# Fitting a minibinder to a phage head closure protein

How does a small helical protein grip a surface where greasy side chains lie among arginines and polar backbone groups? Burying nonpolar surface is favorable, but any polar group buried with it gives up water and needs a new partner. The target posing this problem is a phage head closure protein from Oscillospiraceae.

Target sequence: MCDFDTPVKLIAVTVTGRDDIGNPIRKETVTAVWAQLKSITRAEFQAAGAIGLKPSMLVVVPEADYNSETLVELDDVRYTVYRTFLAGENRELYVIGKGGEADVSKGG

Starting binder, 66 residues: QEEVNEDALLNFMENEEAGKAFLKFVRKNYPEKMPLFDEDGEFPEDEETVEALAEVFRAFMRALAQ

In silico complex, binder last:
Amino acid sequence: MCDFDTPVKLIAVTVTGRDDIGNPIRKETVTAVWAQLKSITRAEFQAAGAIGLKPSMLVVVPEADYNSETLVELDDVRYTVYRTFLAGENRELYVIGKGGEADVSKGG
Amino acid sequence: QEEVNEDALLNFMENEEAGKAFLKFVRKNYPEKMPLFDEDGEFPEDEETVEALAEVFRAFMRALAQ
């Protein structure tokens, strides 16, 4: 319970139509939740790497707060969920970021 | 379920690293689908192409889950 100390936003994206140029018009449903951040295991890093993905981190949320969102926003940076796993009463969200900034360097 | 696959594909492809991984998967495992991609090799977001690639995307996601 005390381990869920990180505020994140879970974002569901639905395409509702297209504009005059043909670009998708997206609707975002944003839900703020408390999460626990964890490091990616070596096994997961290797498995994702075989397909060309570099996981950034593991975001853990209560299962009750998860509604199949595909984006996680942390500190105004968006991460894409590529895999989830139900661990007890929590959902583990495996995410990839836009760059290597989340590698605990804090530099951005 | 098909709606989730299409929206998930569009969202996934907005991530550059994810898009490259998916394109690599398509080129290796579904080369007959490569003509669906833009002439520049970029992911086309038109409705018909997204629908056509949804099943391939499901196969890709299954491969990630092992």
């Amino acid at each position: 319970m005390c381990d869920f100390d990180t505020p994140v936003k879970l974002i569901a994206v639905t395409v509702t139509g297209r504009d005059d140029i043909g670009n998708p018009i997206r609707k975002e449903t944003v839900t703020a939740v408390w999460a626990q951040l964890k490091s990616i295991t070596r096994a997961e890093f290797q498995a994702a790497g075989a397909i060309g993905l570099k996981p950034s981190m593991l975001v853990v949320v209560p299962e009750a707060d998860y509604n199949s969102e595909t984006l996680v926003e942390l500190d105004d940076v968006r991460y894409t969920v590529y895999r989830t796993f139900l661990a007890g009463e929590n959902r583990e969200l495996y995410v990839i970021g836009k760059g290597g900034e989340a590698d605990v360097s804090k530099g951005g | 379920q098909e709606e989730v696959n299409e929206d998930a594909l569009l969202n996934f492809m907005e991530n550059e690293e994810a898009g490259k991984a998916f394109l690599k998967f398509v080129r290796k495992n579904y080369p007959e689908k490569m003509p669906l991609f833009d002439e520049d090799g970029e992911f086309p977001e038109d409705e018909e192409t997204v629908e056509a690639l949804a099943e391939v995307f499901r196969a890709f996601m299954r491969a990630l889950a092992q």

Every structure and effect on binding here is computed by a predictive model, not measured. Each variant is compared with the parent sequence, the best design so far, and all replacements are in the binder.

## L10M, N11L, E45A, A65G

Q: Binder L10 rests on target V15 and P24, and binder E45 forms a salt bridge with target R26. Binder N11 and A65 only graze the surface. What do L10M, N11L, E45A and A65G do?

A: The variant is predicted to bind worse, with no reliable pose. Losing the salt bridge may contribute, but the replacements cannot be separated.

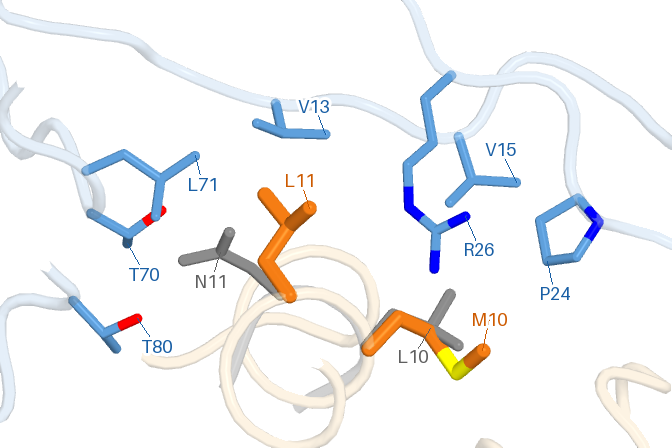
N11L and L10M, overlaid on the parent pose near target V13, V15 and P24, with old side chains gray, new ones orange and target residues blue. The close-ups each come from a single predicted structure, whose polar contacts are dashed; a bond that most other predictions lack is treated as absent in the text.

## N15L, E45Q, D46Y

Q: Binder N15 hydrogen-bonds to the backbone of target G97, binder E45 pairs with target R26, and binder D46 brushes target R18. How do N15L, E45Q and D46Y fare?

A: Predicted affinity decreases, and the placement is uncertain. Leucine cannot make asparagine's hydrogen bond and glutamine lacks glutamate's charge, so either loss could matter.

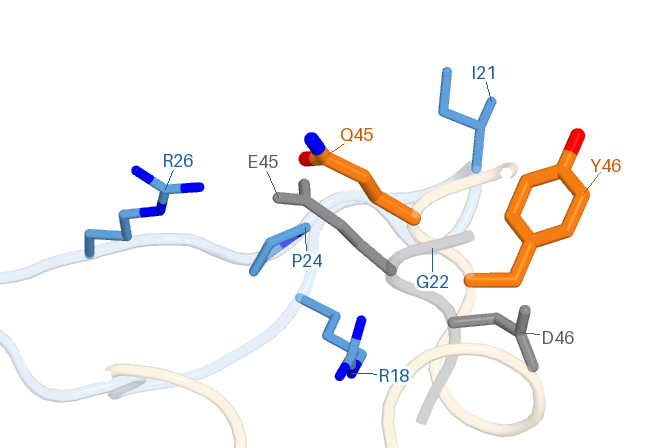
E45Q and D46Y near target R18, P24 and R26.

## E2F

Q: Binder E2, in the N-terminal loop, has no lasting contact. What happens with E2F?

A: It is predicted to be strongly beneficial and joins the parent sequence. The ring lies against target S68, T70, V81 and Y82, while binder Q1 gains hydrogen bonds to target T84. Burying a ring probably anchors a loose end.

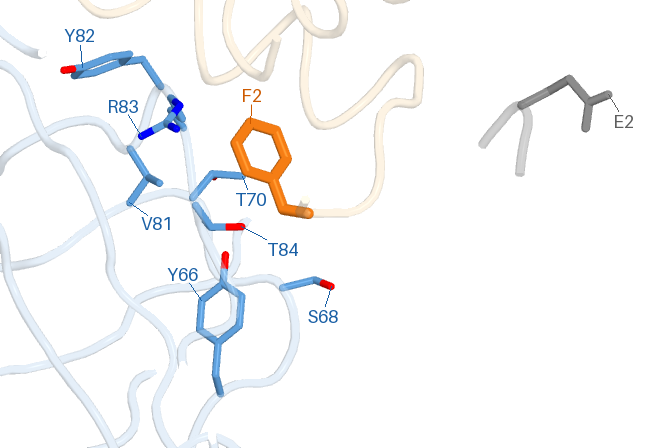
E2F beside target S68, T70, V81 and Y82, with the designs superimposed.

## L10A, E47K, F60I

Q: Binder L10 touches target P24, binder E47 skims target R18, and binder F60 leans on target I51. What follows from L10A, E47K and F60I?

A: Predicted affinity decreases sharply, leaving no dependable pose. Smaller side chains may thin the packing, and lysine may repel the arginine.

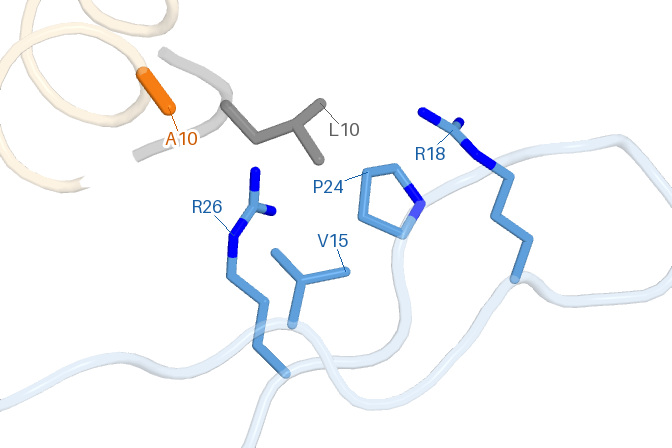
L10A near target V15 and P24.

## D7M, N11M, A21S, L64I

Q: Binder D7 and N11 hydrogen-bond to the backbone of target V15 and V13, respectively. Binder A21 meets target L53, and binder L64 sits among target I51, L53 and Y82. What about D7M, N11M, A21S and L64I?

A: The set is predicted to be highly deleterious. No trustworthy complex emerges, though methionine's inability to keep those hydrogen bonds is one possible cause.

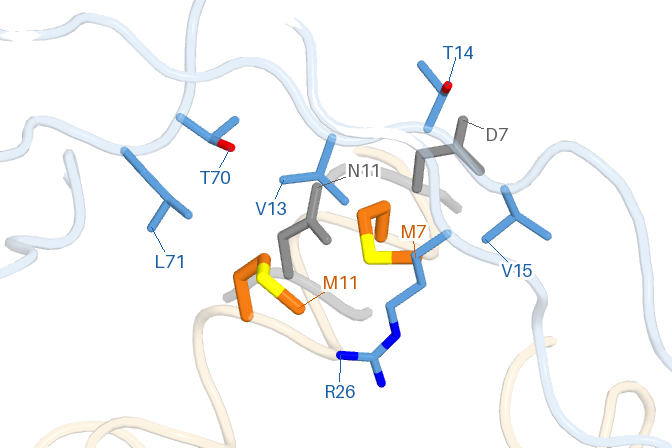
N11M and D7M beside target V13, T14 and V15.

## Q1L, D7N, E45R, V50I

Q: Binder Q1, D7 and E45 make polar contacts with target T84, V15 and R26, respectively, while binder V50 grazes target R18. Where do Q1L, D7N, E45R and V50I lead?

A: This variant is predicted to bind much worse, and its position is unresolved. Turning a salt bridge into facing arginines is a suspect, though untested alone.

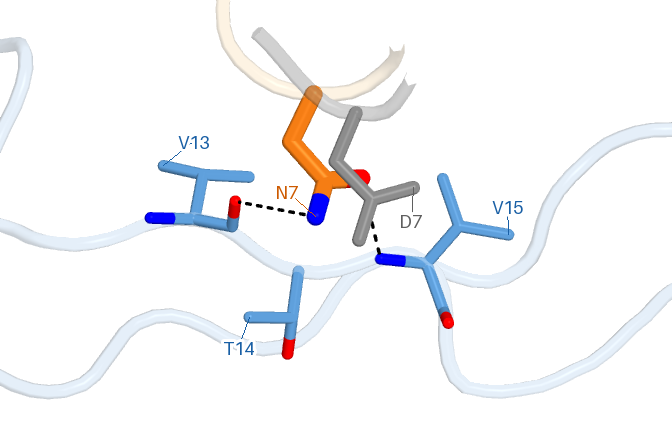
D7N beside target V13, T14 and V15.

## E3Y, E16D, E47P

Q: Binder E3 and E47 lightly touch target S68 and R18, respectively, and binder E16 has no regular partner. What is the effect of E3Y, E16D and E47P?

A: A large decrease in affinity is predicted, without a credible pose. Such sparse contacts do not explain it, although proline might disturb helix 4.

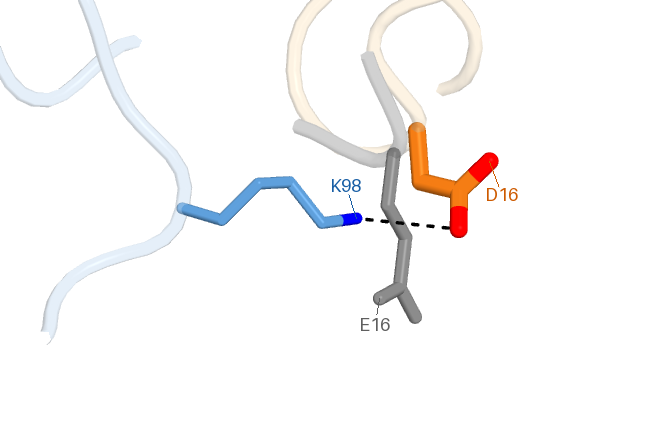
E16D near target K98.

## N11V, E17Y, A18H

Q: Binder N11 and E17 hydrogen-bond to the backbone of target V13 and K54, respectively, and binder A18 lies near target L53 and I96. How are N11V, E17Y and A18H received?

A: They are predicted to be strongly deleterious, and docking is uncertain. Lost hydrogen bonds or crowding from the new rings could be responsible.

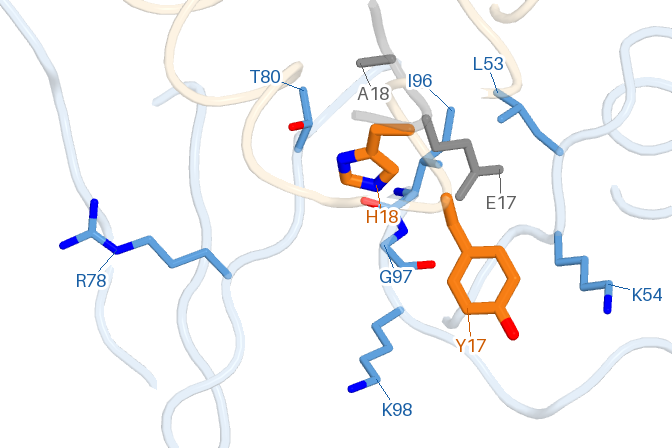
E17Y and A18H near target L53, K54 and I96.

## F2N, E3Y, N11A

Q: Binder F2 covers the patch around target V81, binder E3 brushes target S68, and binder N11 bonds to target V13. What comes of F2N, E3Y and N11A?

A: Far worse binding is predicted, with no convincing pose. Given the earlier result for E2F, removing the ring probably contributes.

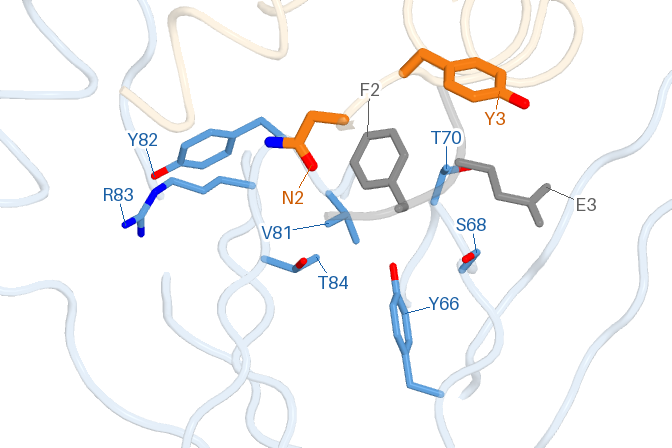
F2N and E3Y overlaid on the parent pose near target S68, V81 and Y82.

## D7E, F60M, A63L, A65P

Q: Binder D7 bonds to the backbone of target V15, and binder F60 contacts target I51. Binder A63 and A65 just reach target I51 and R83, respectively. What do D7E, F60M, A63L and A65P bring?

A: Predicted affinity increases greatly, and all are carried forward. Binder E7 keeps the hydrogen bond, while binder M60 and L63 both press on target I51. Binder P65 meets target A47 and R83, hydrogen-bonding to the latter through its backbone. Fuller nonpolar packing and a stiffer tail may help, but no replacement can be credited individually.

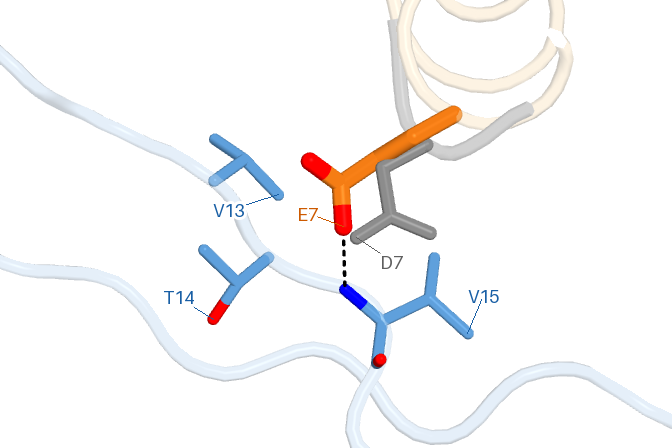
D7E alongside target V13, T14 and V15.

## Q1P, E3Y, N11A

Q: Binder Q1 now hydrogen-bonds to target S68 and T84, binder E3 has no steady partner, and binder N11 still bonds to target V13. What results from Q1P, E3Y and N11A?

A: The variant is predicted to bind much worse. Binder Y3 bonds to the backbone of target V81 and binder A11 touches target T70, but binder P1 disengages. The gains apparently cannot offset the lost hydrogen bonds and packing.

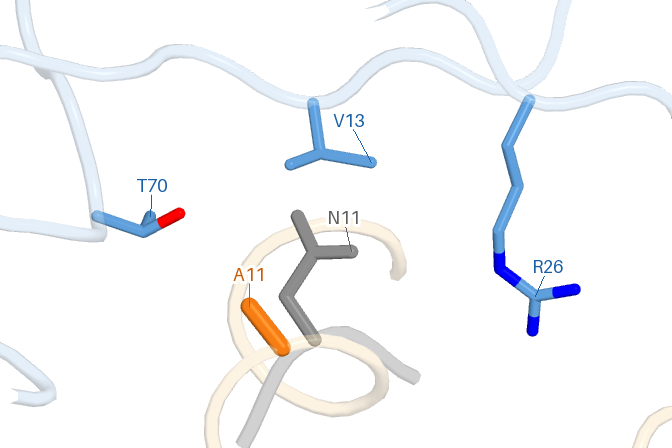
N11A near target V13, R26 and T70.

## N11A

Q: Binder N11 both lies against target V13 and bonds to its backbone. What does N11A do alone?

A: It is predicted to be deleterious. Alanine only skims target T70 and T80, and binder N15 loses a hydrogen bond to target T80. The asparagine seems to steady this particular pose.

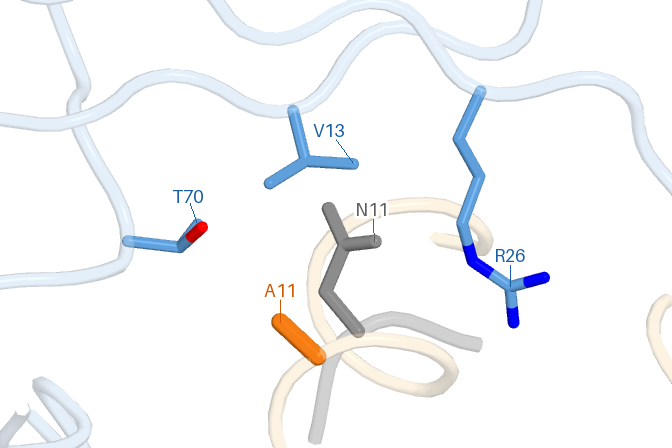
N11A with target V13, R26 and T70.

## Q1P

Q: Binder Q1 bonds to target S68 through its own backbone, and also to target T84. And Q1P alone?

A: Predicted affinity decreases. Proline keeps the bond to target S68 but not to T84, and binder F2 slips off target S68 and Y82. Glutamine may help seat the neighboring ring.

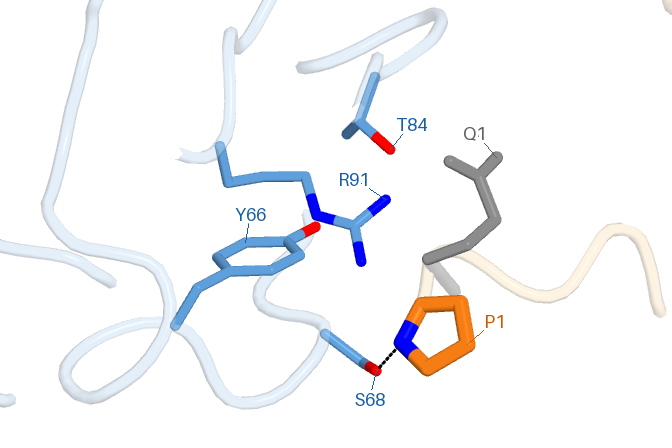
Q1P near target S68 and T84.

## E3Y

Q: Binder E3 holds no steady contact. How does E3Y fare alone?

A: Worse binding is predicted. Tyrosine finds no partner either, so its own contacts offer no explanation. Binder F2 loses target S68 and Y82, suggesting an indirect effect.

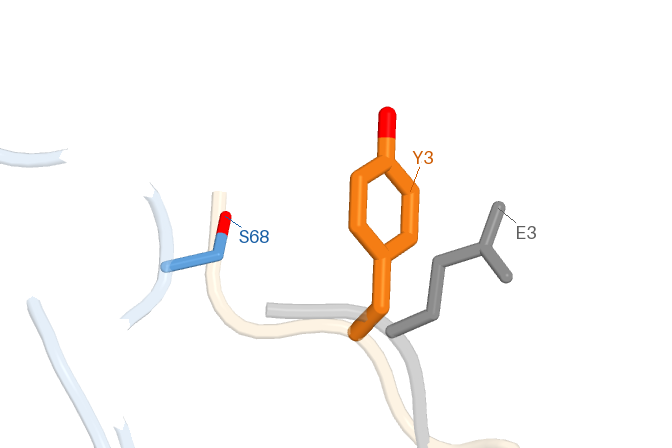
E3Y near target S68.

## A8M, N11A, F57Y

Q: Binder A8 and F57 make no lasting contacts, while binder N11 bonds to target V13. What happens with A8M, N11A and F57Y?

A: The variant is predicted to bind better and becomes the parent sequence. The pose shifts, moving binder F2 onto target R83, F85 and Y94. Binder M8 lies on target R83 and T84, and binder A11 on target T70. The hydroxyl added at binder Y57 allows a hydrogen bond to the backbone of target Y82. Since N11A alone is predicted to be deleterious, its companions probably compensate or favor a pose that suits alanine.

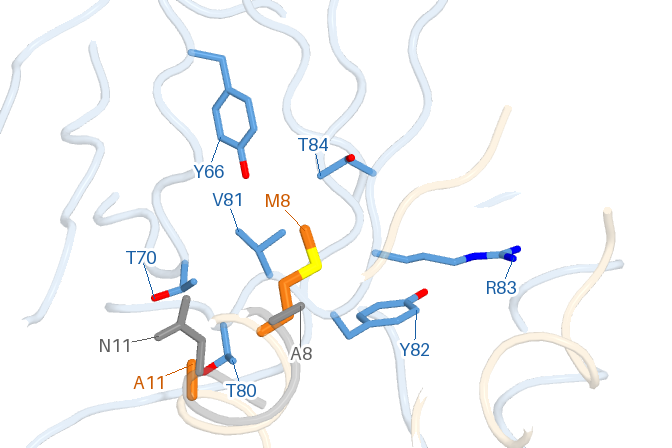
A8M and N11A near target T70, R83 and T84, with the designs superimposed.

## F2M

Q: Binder F2 now nestles among target R83, F85 and Y94. What does F2M change?

A: It is predicted to be strongly deleterious. Methionine keeps only the contact with target R83, so a flat ring probably fits these aromatic neighbors better than a flexible chain.

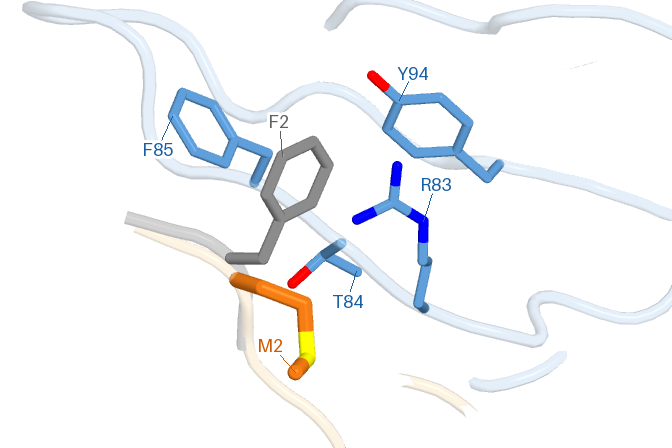
F2M beside target R83, F85 and Y94.

## What this target wants

The best design carries E2F, D7E, A8M, N11A, F57Y, F60M, A63L and A65P. It is predicted to bind far better than the start, with a confidently modelled interface.

Final sequence: QFEVNEEMLLAFMENEEAGKAFLKFVRKNYPEKMPLFDEDGEFPEDEETVEALAEVYRAMMRLLPQ

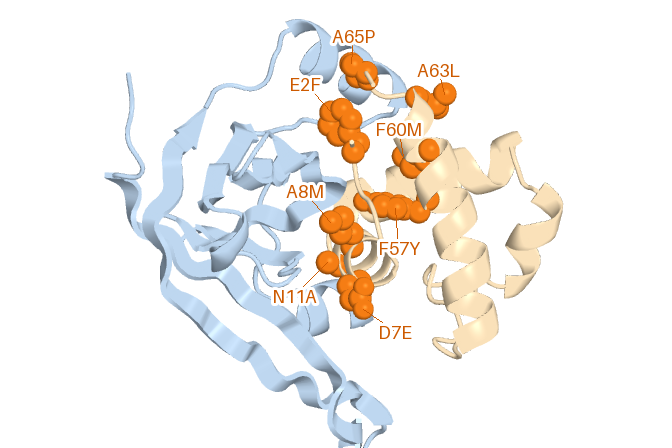
The final complex, with the target pale blue, the binder pale orange and side chains that differ from the start as orange spheres.

The predictions most clearly favor an aromatic ring at binder position 2, against target R83, F85 and Y94. They also favor nonpolar binder M60, L63, L64 and P65 along the target helix spanning A43 to I51, with binder M8 on target R83 and binder F12 on target L53, Y82 and I96. Binder Y57 reaches the target backbone, and acidic binder E3 and E14 pair with target R91 and R26, respectively. Support for these comes from grouped replacements or modelled contacts.

The predictions disfavor methionine at binder position 2, and proline at 1 or tyrosine at 3, each of which accompanies lost packing of the ring. Alanine at binder position 11 is favored only in the company of M8 and Y57, so a replacement must be judged alongside the rest of the sequence.